# Side-chain swaps in an antibody Fv against an archaeal UPF0033 domain-containing protein

Target, a UPF0033 domain-containing protein from Archaea: MLMVEVVLLGEGSVTPPTHSLDVIGFFCPVPVAEAKKALAAMHTGQVLEVWADDPETLHDMPLLADRGQVEILSVEERAGEYRFLLEVTQ

Starting heavy (HC) and light (LC) chains, each numbered sequentially: VH: QVQLVQSGAEVKKPGSSVKVSCKASGGTSSTVVDHWVRQAPGQGLEYLGYIIADYGITNYNEKFKGRVTITADKSTSTAYMELSSLRSEDTAVYYCARKPLLKIIGDDFYWGQGTMVTVSS VL: DVVMTQSPLSLPVTLGQPASISCRSSQSLTDEFTLRRFYWFQQRPGQSPRRLIYKVSNRDSGVPDRFSGSGSGTDFTLKISRVEAEDVGVYYCMQDKHGMLTFGQGTKLEIK

Computed backbone of the complex, before any changes:
């Protein structure tokens, strides 16, 4: 059924990432510093995927969106590992 | 394209140390992880550890802690692996391998050509 | 902690025939968070290793489509649909956990 397929396939998976940052195993300041550096070099509409396991990232990554130039599309967590999707909006 | 060029083959006596270099060319501004792996003759790959030079972060395989030291010189784009208290079972080809933290689709895992280290009396 | 067990360790194959290499992980990998850690590497005679497959099934750039990877849970498979002379070498499964790499024992593929 189309409605079932849309519910199963689409709702949690928005824009595919154009860039992927893997900082699993690394602590502050590496994850946020590298995310910030990547976003600054990216263009409007591009999406950065960040894989992290430092719990500080749950507080630090949202701060990247405070100035309206980056939007947090999603945050997923499983067993202490996190996947952020961040879009450059400006 | 990234190229990793390692130092030449070495012959060492038991109890001494060896320091293998890995020089990168064609690099990017992206932060990288420099890994070290070895391969004894006729054997599989064995992991030693890594360095992230930009942050001075190292992590070593527990089997080699106390004997391995991984360093880097960012000004020459060169990573180093030093193994001390050498034994005959340390005879192997030593590889450096580089992985960027930030990947754009299709980025590769780059390997050096290997450095043969022979430990014999 | 993680142990990667390959079979067979030696694989003689006739040119043009399929080949299949198995890798068993001591840690079950069932979702995107864990499956992304699984790789296959190829080492041709006298050469450095080269990544073939990342995230279980994705071919790296320049890898021929006769190579395919699959698996979930504890069991993973690398298949070569038609073996060519250039495929001779040793194949390793690998898991990247927290930046630290763990390799299987290797499978030596030979032309018989």
């Amino acid at each position: 059924m189309l409605m079932v397929e849309v519910v199963l396939l689409g709702e949690g998976s928005v824009t595919p990432p154009t860039h992927s940052l893997d900082v699993i195993g690394f602590f502050c300041p590496v994850p946020v510093a590298e995310a910030k550096k990547a976003l600054a070099a990216m263009h409007t509409g591009q999406v950065l995927e960040v894989w992290a396991d430092d719990p500080e990232t749950l507080h630090d990554m949202p701060l990247l969106a405070d100035r309206g130039q980056v939007e947090i599309l999603s945050v997923e967590e499983r067993a202490g590992e996190y996947r952020f999707l961040l879009e450059v909006t400006q | 394209q990234v190229q990793l060029v390692q130092s030449g083959a070495e012959v060492k006596k038991p109890g001494s140390s060896v320091k293998v270099s890995c020089k990168a060319s064609g690099g990017t501004s992206s932060t990288v992880v420099d890994h070290w792996v070895r391969q004894a003759p006729g054997q599989g790959l064995e992991y030693l550890g890594y360095i992230i030079a930009d942050y001075g972060i190292t992590n070593y395989n527990e089997k080699f802690k106390g004997r391995v030291t991984i360093t880097a010189d960012k000004s020459t784009s060169t990573a180093y692996m030093e193994l001390s208290s050498l034994r005959s079972e340390d005879t192997a080809v030593y590889y450096c391998a580089r992985k960027p933290l930030l990947k754009i689709i299709g980025d590769d895992f780059y390997w050096g050509q290997g450095t043969m280290v022979t430990v014999s009396s | 902690d993680v142990v990667m067990t390959q079979s067979p360790l030696s694989l003689p194959v006739t040119l043009g025939q399929p080949a299949s290499i198995s890798c068993r992980s001591s840690q079950s990998l069932t979702d995107e968070f864990t499956l992304r850690r699984f790789y296959w590497f190829q080492q041709r005679p006298g050469q450095s290793p080269r990544r073939l497959i990342y995230k279980v099934s994705n071919r790296d750039s320049g890898v021929p489509d006769r190579f395919s990877g699959s698996g979930s849970g504890t069991d993973f498979t690398l298949k070569i649909s038609r073996v060519e002379a250039e495929d001779v070498g040793v194949y390793y499964c690998m898991q990247d956990k927290h930046g630290m790499l763990t390799f299987g024992q290797g499978t030596k593929l030979e032309i018989k």

All structures and effects of sequence changes were predicted computationally rather than measured.

## Mutant 1

LC Leu35 to Glu was paired with LC Gly99 to Arg. The leucine had no stable contact, and the glycine grazed target Ile24. The predicted interface was likely better than the starting one, making this the baseline. In a shifted pose, LC Arg99 formed a salt bridge with target Asp22, hydrogen-bonded to the Asp22 and Ile24 backbones and lay against Phe26. These contacts plausibly explained the gain, as LC Glu35 found no steady partner.

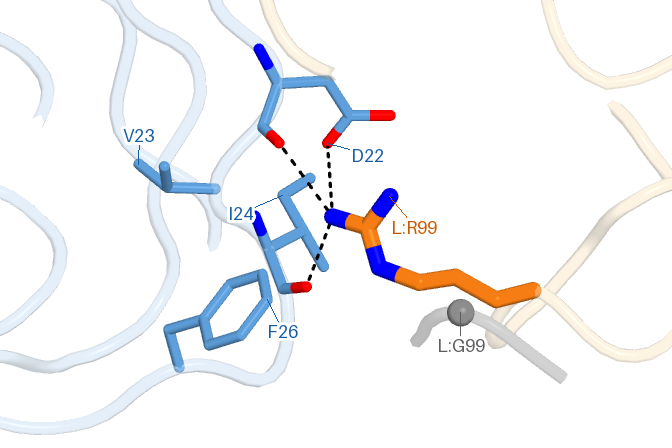
LC Gly99 (gray) to Arg (orange), with target Asp22, Val23, Ile24 and Phe26 (blue). Dashes in these pictures mark polar contacts in a single prediction; the discussion ignores those that don't recur across predictions.

## Mutant 2

HC Leu101 to Gly accompanied LC Thr34 to Asn. The leucine touched target Phe26 and Glu34 and shared a backbone hydrogen bond with Asp22; the threonine touched Trp51. Together, the swaps appeared to strongly disfavor predicted binding and were dropped. No reliable pose emerged, but glycine may have removed packing and loosened the loop.

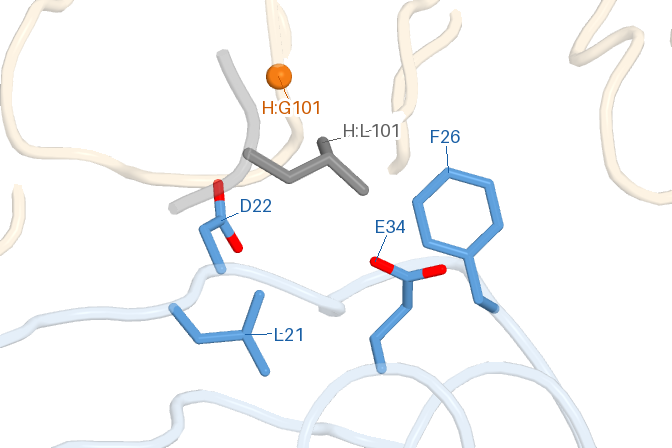
HC Leu101 to Gly, with target Leu21, Asp22, Phe26 and Glu34.

## Mutant 3

HC Lys103 to Glu came with LC Phe33 to Trp. The lysine bonded backbone-to-backbone with target Ser20; the phenylalanine contacted Trp51, Glu76, Glu77, Arg78 and Arg83. Predicted binding stayed about flat, and the baseline stood. The Ser20 bond, needing no particular side chain, survived the charge reversal. Tryptophan additionally reached target Glu81 and Tyr82, without evident net benefit.

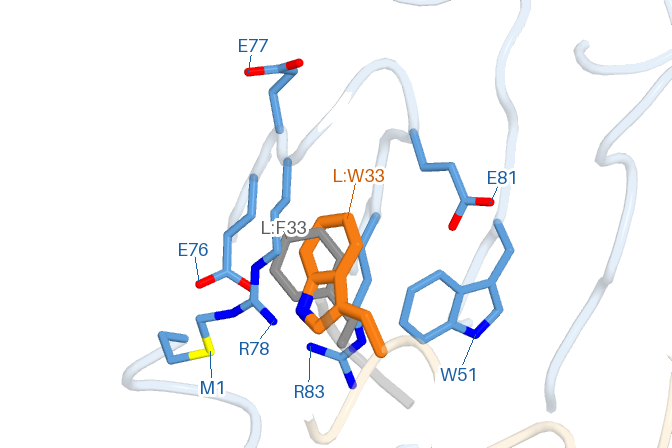
LC Phe33 to Trp, with target Trp51, Glu76, Arg78 and Arg83.

## Mutant 4

HC Lys103 to Thr was combined with LC Glu32 to His. The lysine's backbone bonded to target Ser20, and the glutamate brushed Arg78 and Ala79. Modelling placed the pair above the baseline, which it replaced. Threonine kept the bond, while histidine settled against target Ala79 and Glu81, perhaps suiting that acidic neighbor better than glutamate had.

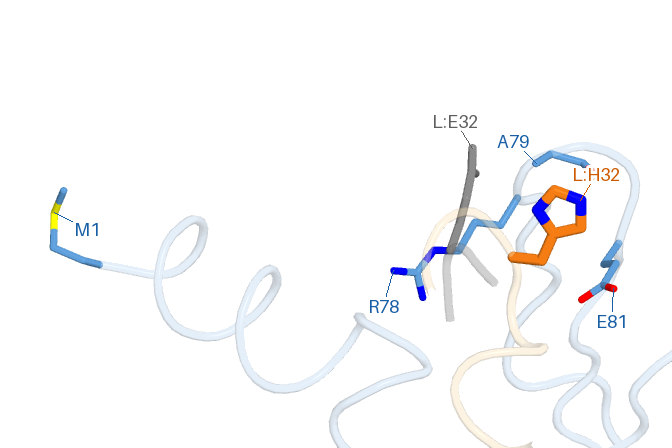
LC Glu32 to His, with target Arg78, Ala79 and Glu81.

## Mutant 5

The swaps were HC Leu102 to Phe, LC Asp31 to Asn and LC Arg36 to Ser. The leucine touched target Leu21 and Ala38, and the aspartate skimmed Arg78 and Ala79. The arginine paired with target Glu49 and touched Trp51, but sat near positively charged Arg83. The binder was predicted to hold the target more firmly, and all three swaps were kept.

HC Phe102 contacted target His19, Ala38, Met42 and Leu48, and HC Ile105 gained packing against Pro17, His19 and Ser20. Both new LC residues made little contact. Better filling of a largely hydrophobic pocket and reduced repulsion may both have contributed.

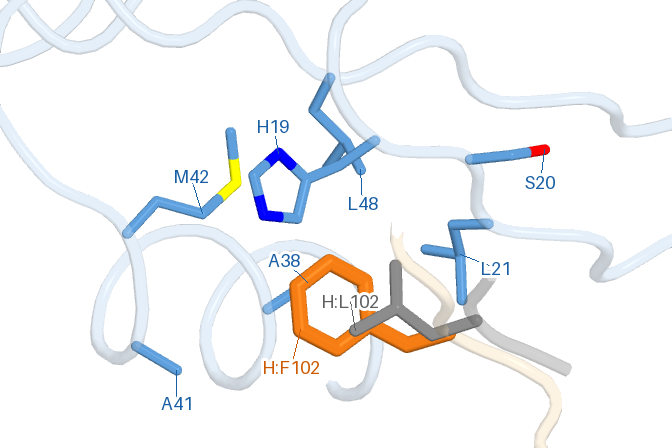
HC Leu102 to Phe, with target His19, Ala38, Met42 and Leu48.

## Mutant 6

HC Leu101 to Ile joined LC Phe33 to Leu. The original leucine contacted target Asp22, Phe26 and Glu34; the phenylalanine covered the patch around Trp51 and Arg83. The computed interface was likely about equal to the baseline's, and neither swap was kept. Isoleucine preserved the Asp22 backbone bond and LC Leu33 covered most of the patch, suggesting tolerance for similar hydrophobic groups.

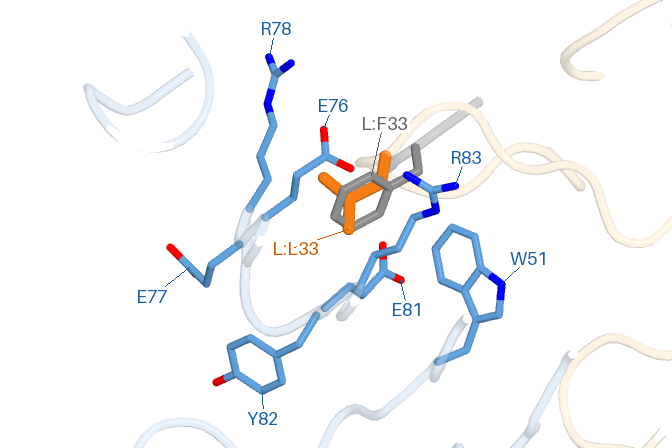
LC Phe33 to Leu, with target Trp51, Arg78, Tyr82 and Arg83.

## Mutant 7

This mutant carried HC Phe102 to Ile, LC Asn31 to Asp and LC His32 to Glu. The phenylalanine filled the pocket, the asparagine grazed target Trp51 and Glu81, and the histidine hydrogen-bonded to Glu81. The set appeared to sharply disfavor modelled binding and was discarded. Isoleucine reached only target Leu21 and Ala38, and the histidine's bonds vanished. Poorer packing and added negative charge were plausible causes.

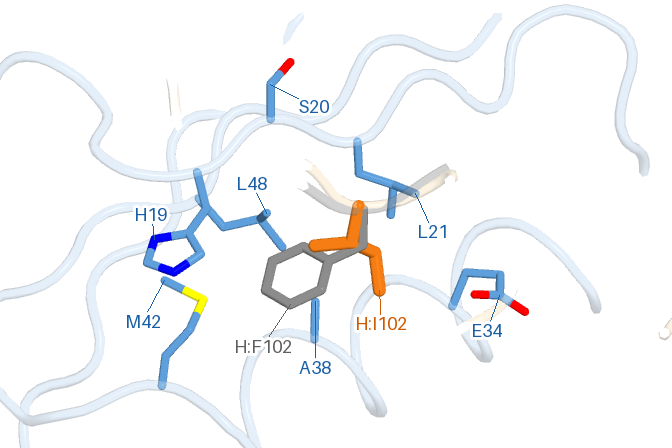
HC Phe102 to Ile, with target Leu21, Ala38, Met42 and Leu48.

## Mutant 8

HC Ser29 to Arg, HC Phe102 to Leu and LC Phe33 to Asn were applied together. The serine had no lasting contact; the phenylalanines occupied the target's pocket and Trp51 patch, respectively. Expected binding went down, leaving the baseline unchanged. Arginine found no partner, leucine touched only target Leu21 and Ala38, and asparagine retained only Trp51, suggesting weaker packing at both sites.

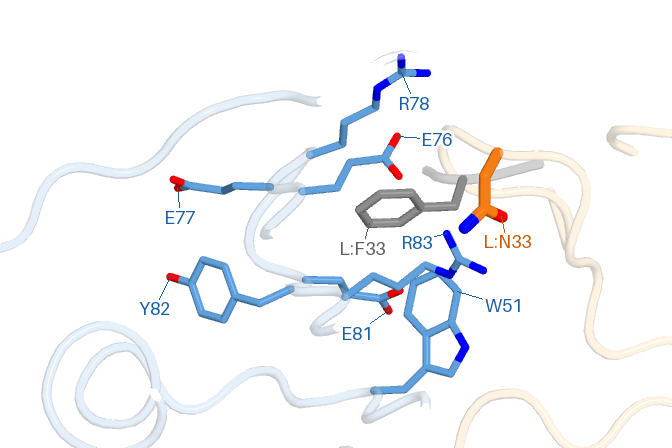
LC Phe33 to Asn, with target Trp51, Glu76, Arg78 and Arg83.

## Mutant 9

HC Phe102 to Gly and LC Asn31 to Asp replaced the pocket ring and a light contact with target Trp51 and Glu81. The prediction put this mutant far below the baseline, which was retained. Glycine merely brushed target Ser20 and Leu21, while aspartate sat near Glu81, probably adding repulsion to the cost of an empty pocket.

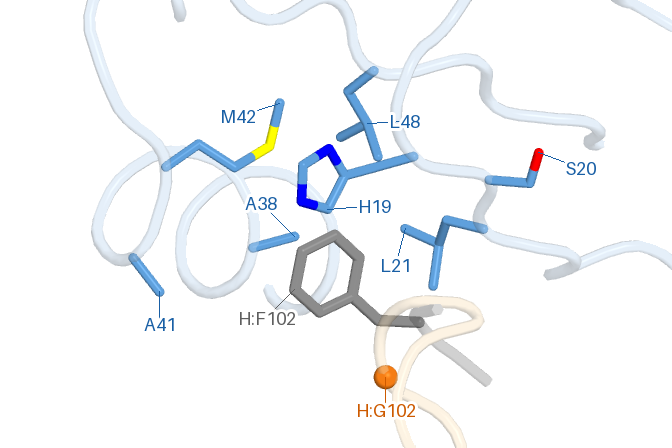
HC Phe102 to Gly, with target His19, Leu21, Ala38 and Met42.

## Mutant 10

HC Thr103 to His accompanied LC Phe33 to Glu. The threonine's backbone bonded to target Ser20, and the phenylalanine covered the Trp51 patch. The modelled binder held the target less firmly and was not kept. Histidine preserved the bond, but glutamate made no stable contact, possibly repelled by target Glu76, Glu77 and Glu81.

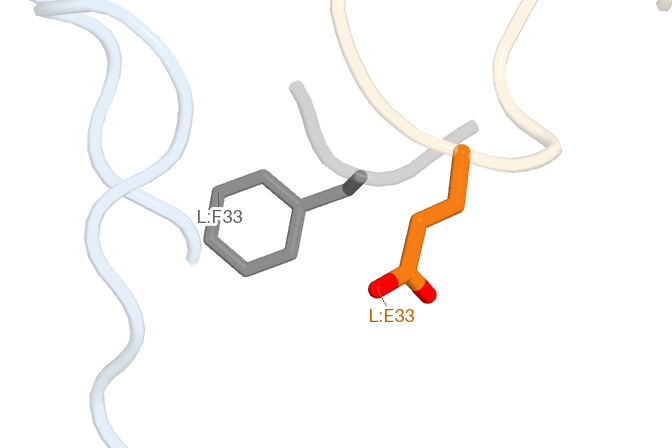
LC Phe33 to Glu, with the old binder overlaid on the new pose and no target residue near enough to draw.

## Mutant 11

HC Leu101 to Ile and HC Phe102 to Ile altered the residue contacting target Asp22, Phe26 and Glu34 and its neighbor in the pocket. The predicted interface was likely worse, so the baseline remained. The Asp22 bond persisted, but HC Ile102 missed target His19, Met42 and Leu48. Because mutant 6 had tolerated HC Ile101, the pocket swap seemed the likelier cause.

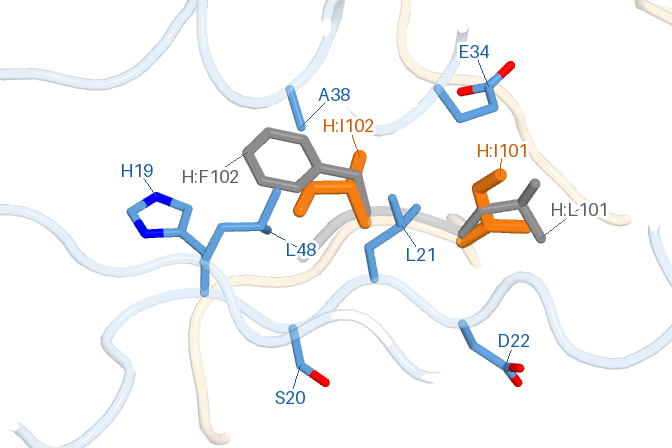
HC Leu101 to Ile and Phe102 to Ile, with target Leu21, Asp22, Glu34 and Ala38.

## Mutant 12

The swaps were HC Thr31 to Gln, HC Ile105 to Tyr and LC Phe33 to Val. The threonine hydrogen-bonded to target Glu34 and Lys37, the isoleucine lay along Pro17 through Ser20, and the phenylalanine covered the Trp51 patch. Collectively, they appeared highly unfavorable to predicted binding and were rejected. The pose moved: glutamine scarcely reached the threonine's partners, tyrosine bonded to target Glu34, valine met Ser20, and HC Leu101 lost its Asp22 bond. This rearrangement obscured individual contributions.

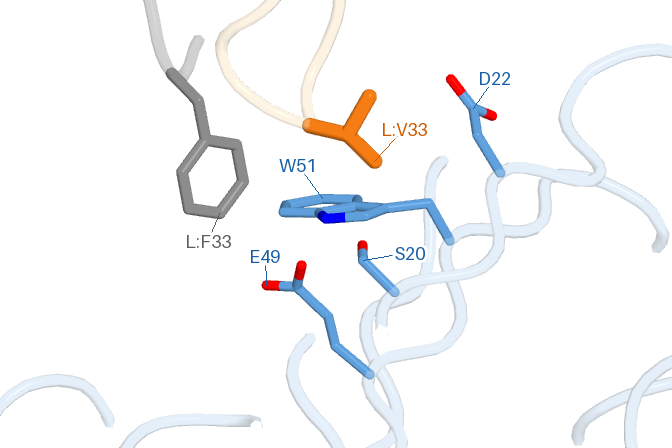
LC Phe33 to Val, with the old binder overlaid on the new pose beside target Ser20, Asp22, Glu49 and Trp51.

## Mutant 13

HC Phe102 to His came with HC Ile104 to Phe. The original phenylalanine filled the pocket, and the isoleucine grazed target Thr18 and His19. Computed binding fell, and the baseline stood. HC Phe104 rested against target His19, but histidine reached only Leu21 and Ala38, suggesting that a smaller, polar ring fitted poorly.

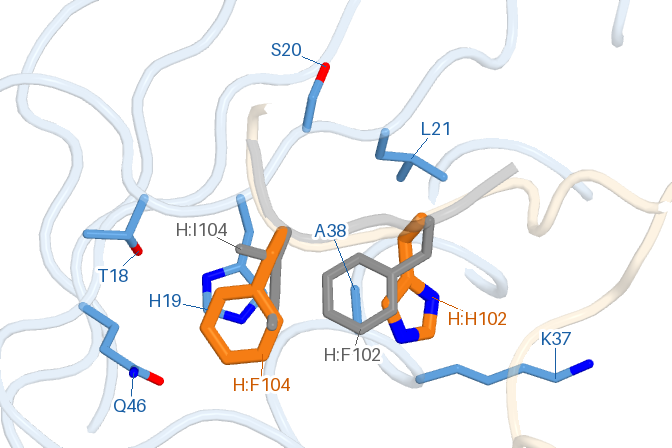
HC Phe102 to His and Ile104 to Phe, with target Thr18, His19, Leu21 and Ala38.

## Mutant 14

HC Phe102 to Val and LC Glu35 to Met replaced the pocket ring and a residue now touching target Trp51. Modelling ranked the pair below the baseline, and it was dropped. Methionine maintained its predecessor's contact, whereas valine, presumably too short, missed target Met42 and Leu48. HC Leu101 also lost its Asp22 bond.

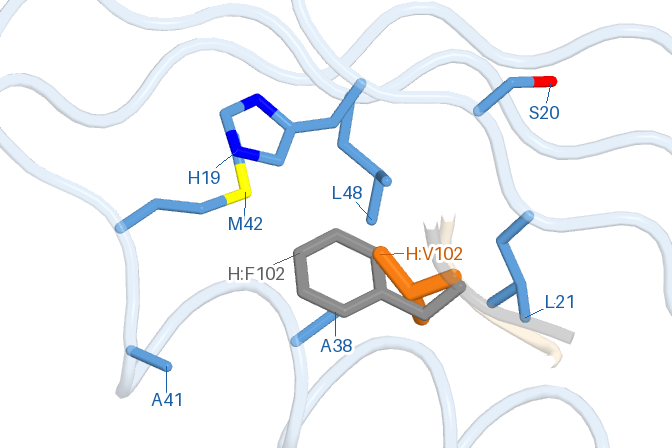
HC Phe102 to Val, with target His19, Ala38, Met42 and Leu48.

## Mutant 15

HC Ile104 to Met, LC Arg37 to Lys and LC Arg99 to Tyr were combined. The isoleucine skimmed target Thr18 and His19, and both arginines formed salt bridges with Asp22. The binder was expected to hold less firmly, and the baseline remained. Methionine touched target His19 and lysine kept its bridge. Tyrosine retained target Ile24 and Phe26 but lost Asp22, plausibly explaining the decline.

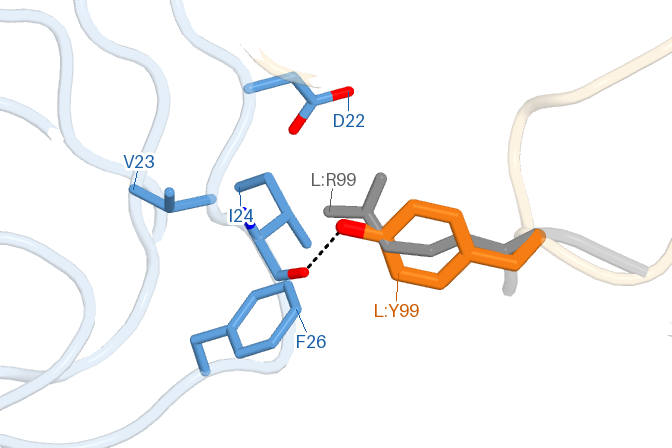
LC Arg99 to Tyr, with target Asp22, Val23, Ile24 and Phe26.

## Final design and target preferences

Mutant 5, which inherited the swaps of mutants 1 and 4, was the best design and was predicted to be far better than the start: VH: QVQLVQSGAEVKKPGSSVKVSCKASGGTSSTVVDHWVRQAPGQGLEYLGYIIADYGITNYNEKFKGRVTITADKSTSTAYMELSSLRSEDTAVYYCARKPLFTIIGDDFYWGQGTMVTVSS VL: DVVMTQSPLSLPVTLGQPASISCRSSQSLTNHFTESRFYWFQQRPGQSPRRLIYKVSNRDSGVPDRFSGSGSGTDFTLKISRVEAEDVGVYYCMQDKHRMLTFGQGTKLEIK

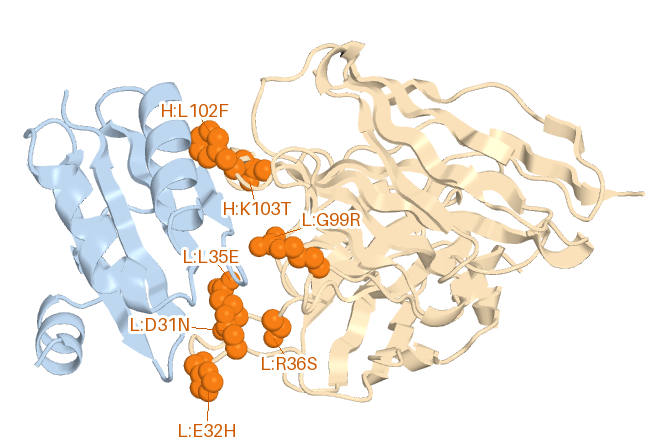
The final complex, with the target pale blue, the binder pale orange and changed side chains as orange spheres.

The predictions favored phenylalanine at HC 102, against target His19, Ala38, Met42 and Leu48. Every smaller or more polar replacement fared worse, although each came with other swaps. They also favored a large hydrophobic residue at LC 33 (Phe, Trp or Leu), histidine at LC 32 beside target Glu81, and arginine at LC 99, joining LC Arg37 at target Asp22.

Backbone bonds from HC 101, 103 and 105 aligned that loop with the target. HC 101 accepted Leu or Ile, and HC 103 kept its bond with every side chain tried. The best design also retained HC Ile105, along with HC Thr31 and Tyr55 at target Glu34. The predictions disfavored mutants with glycine at HC 101 or 102, small or polar residues at LC 33, or acidic residues at LC 31 through 33.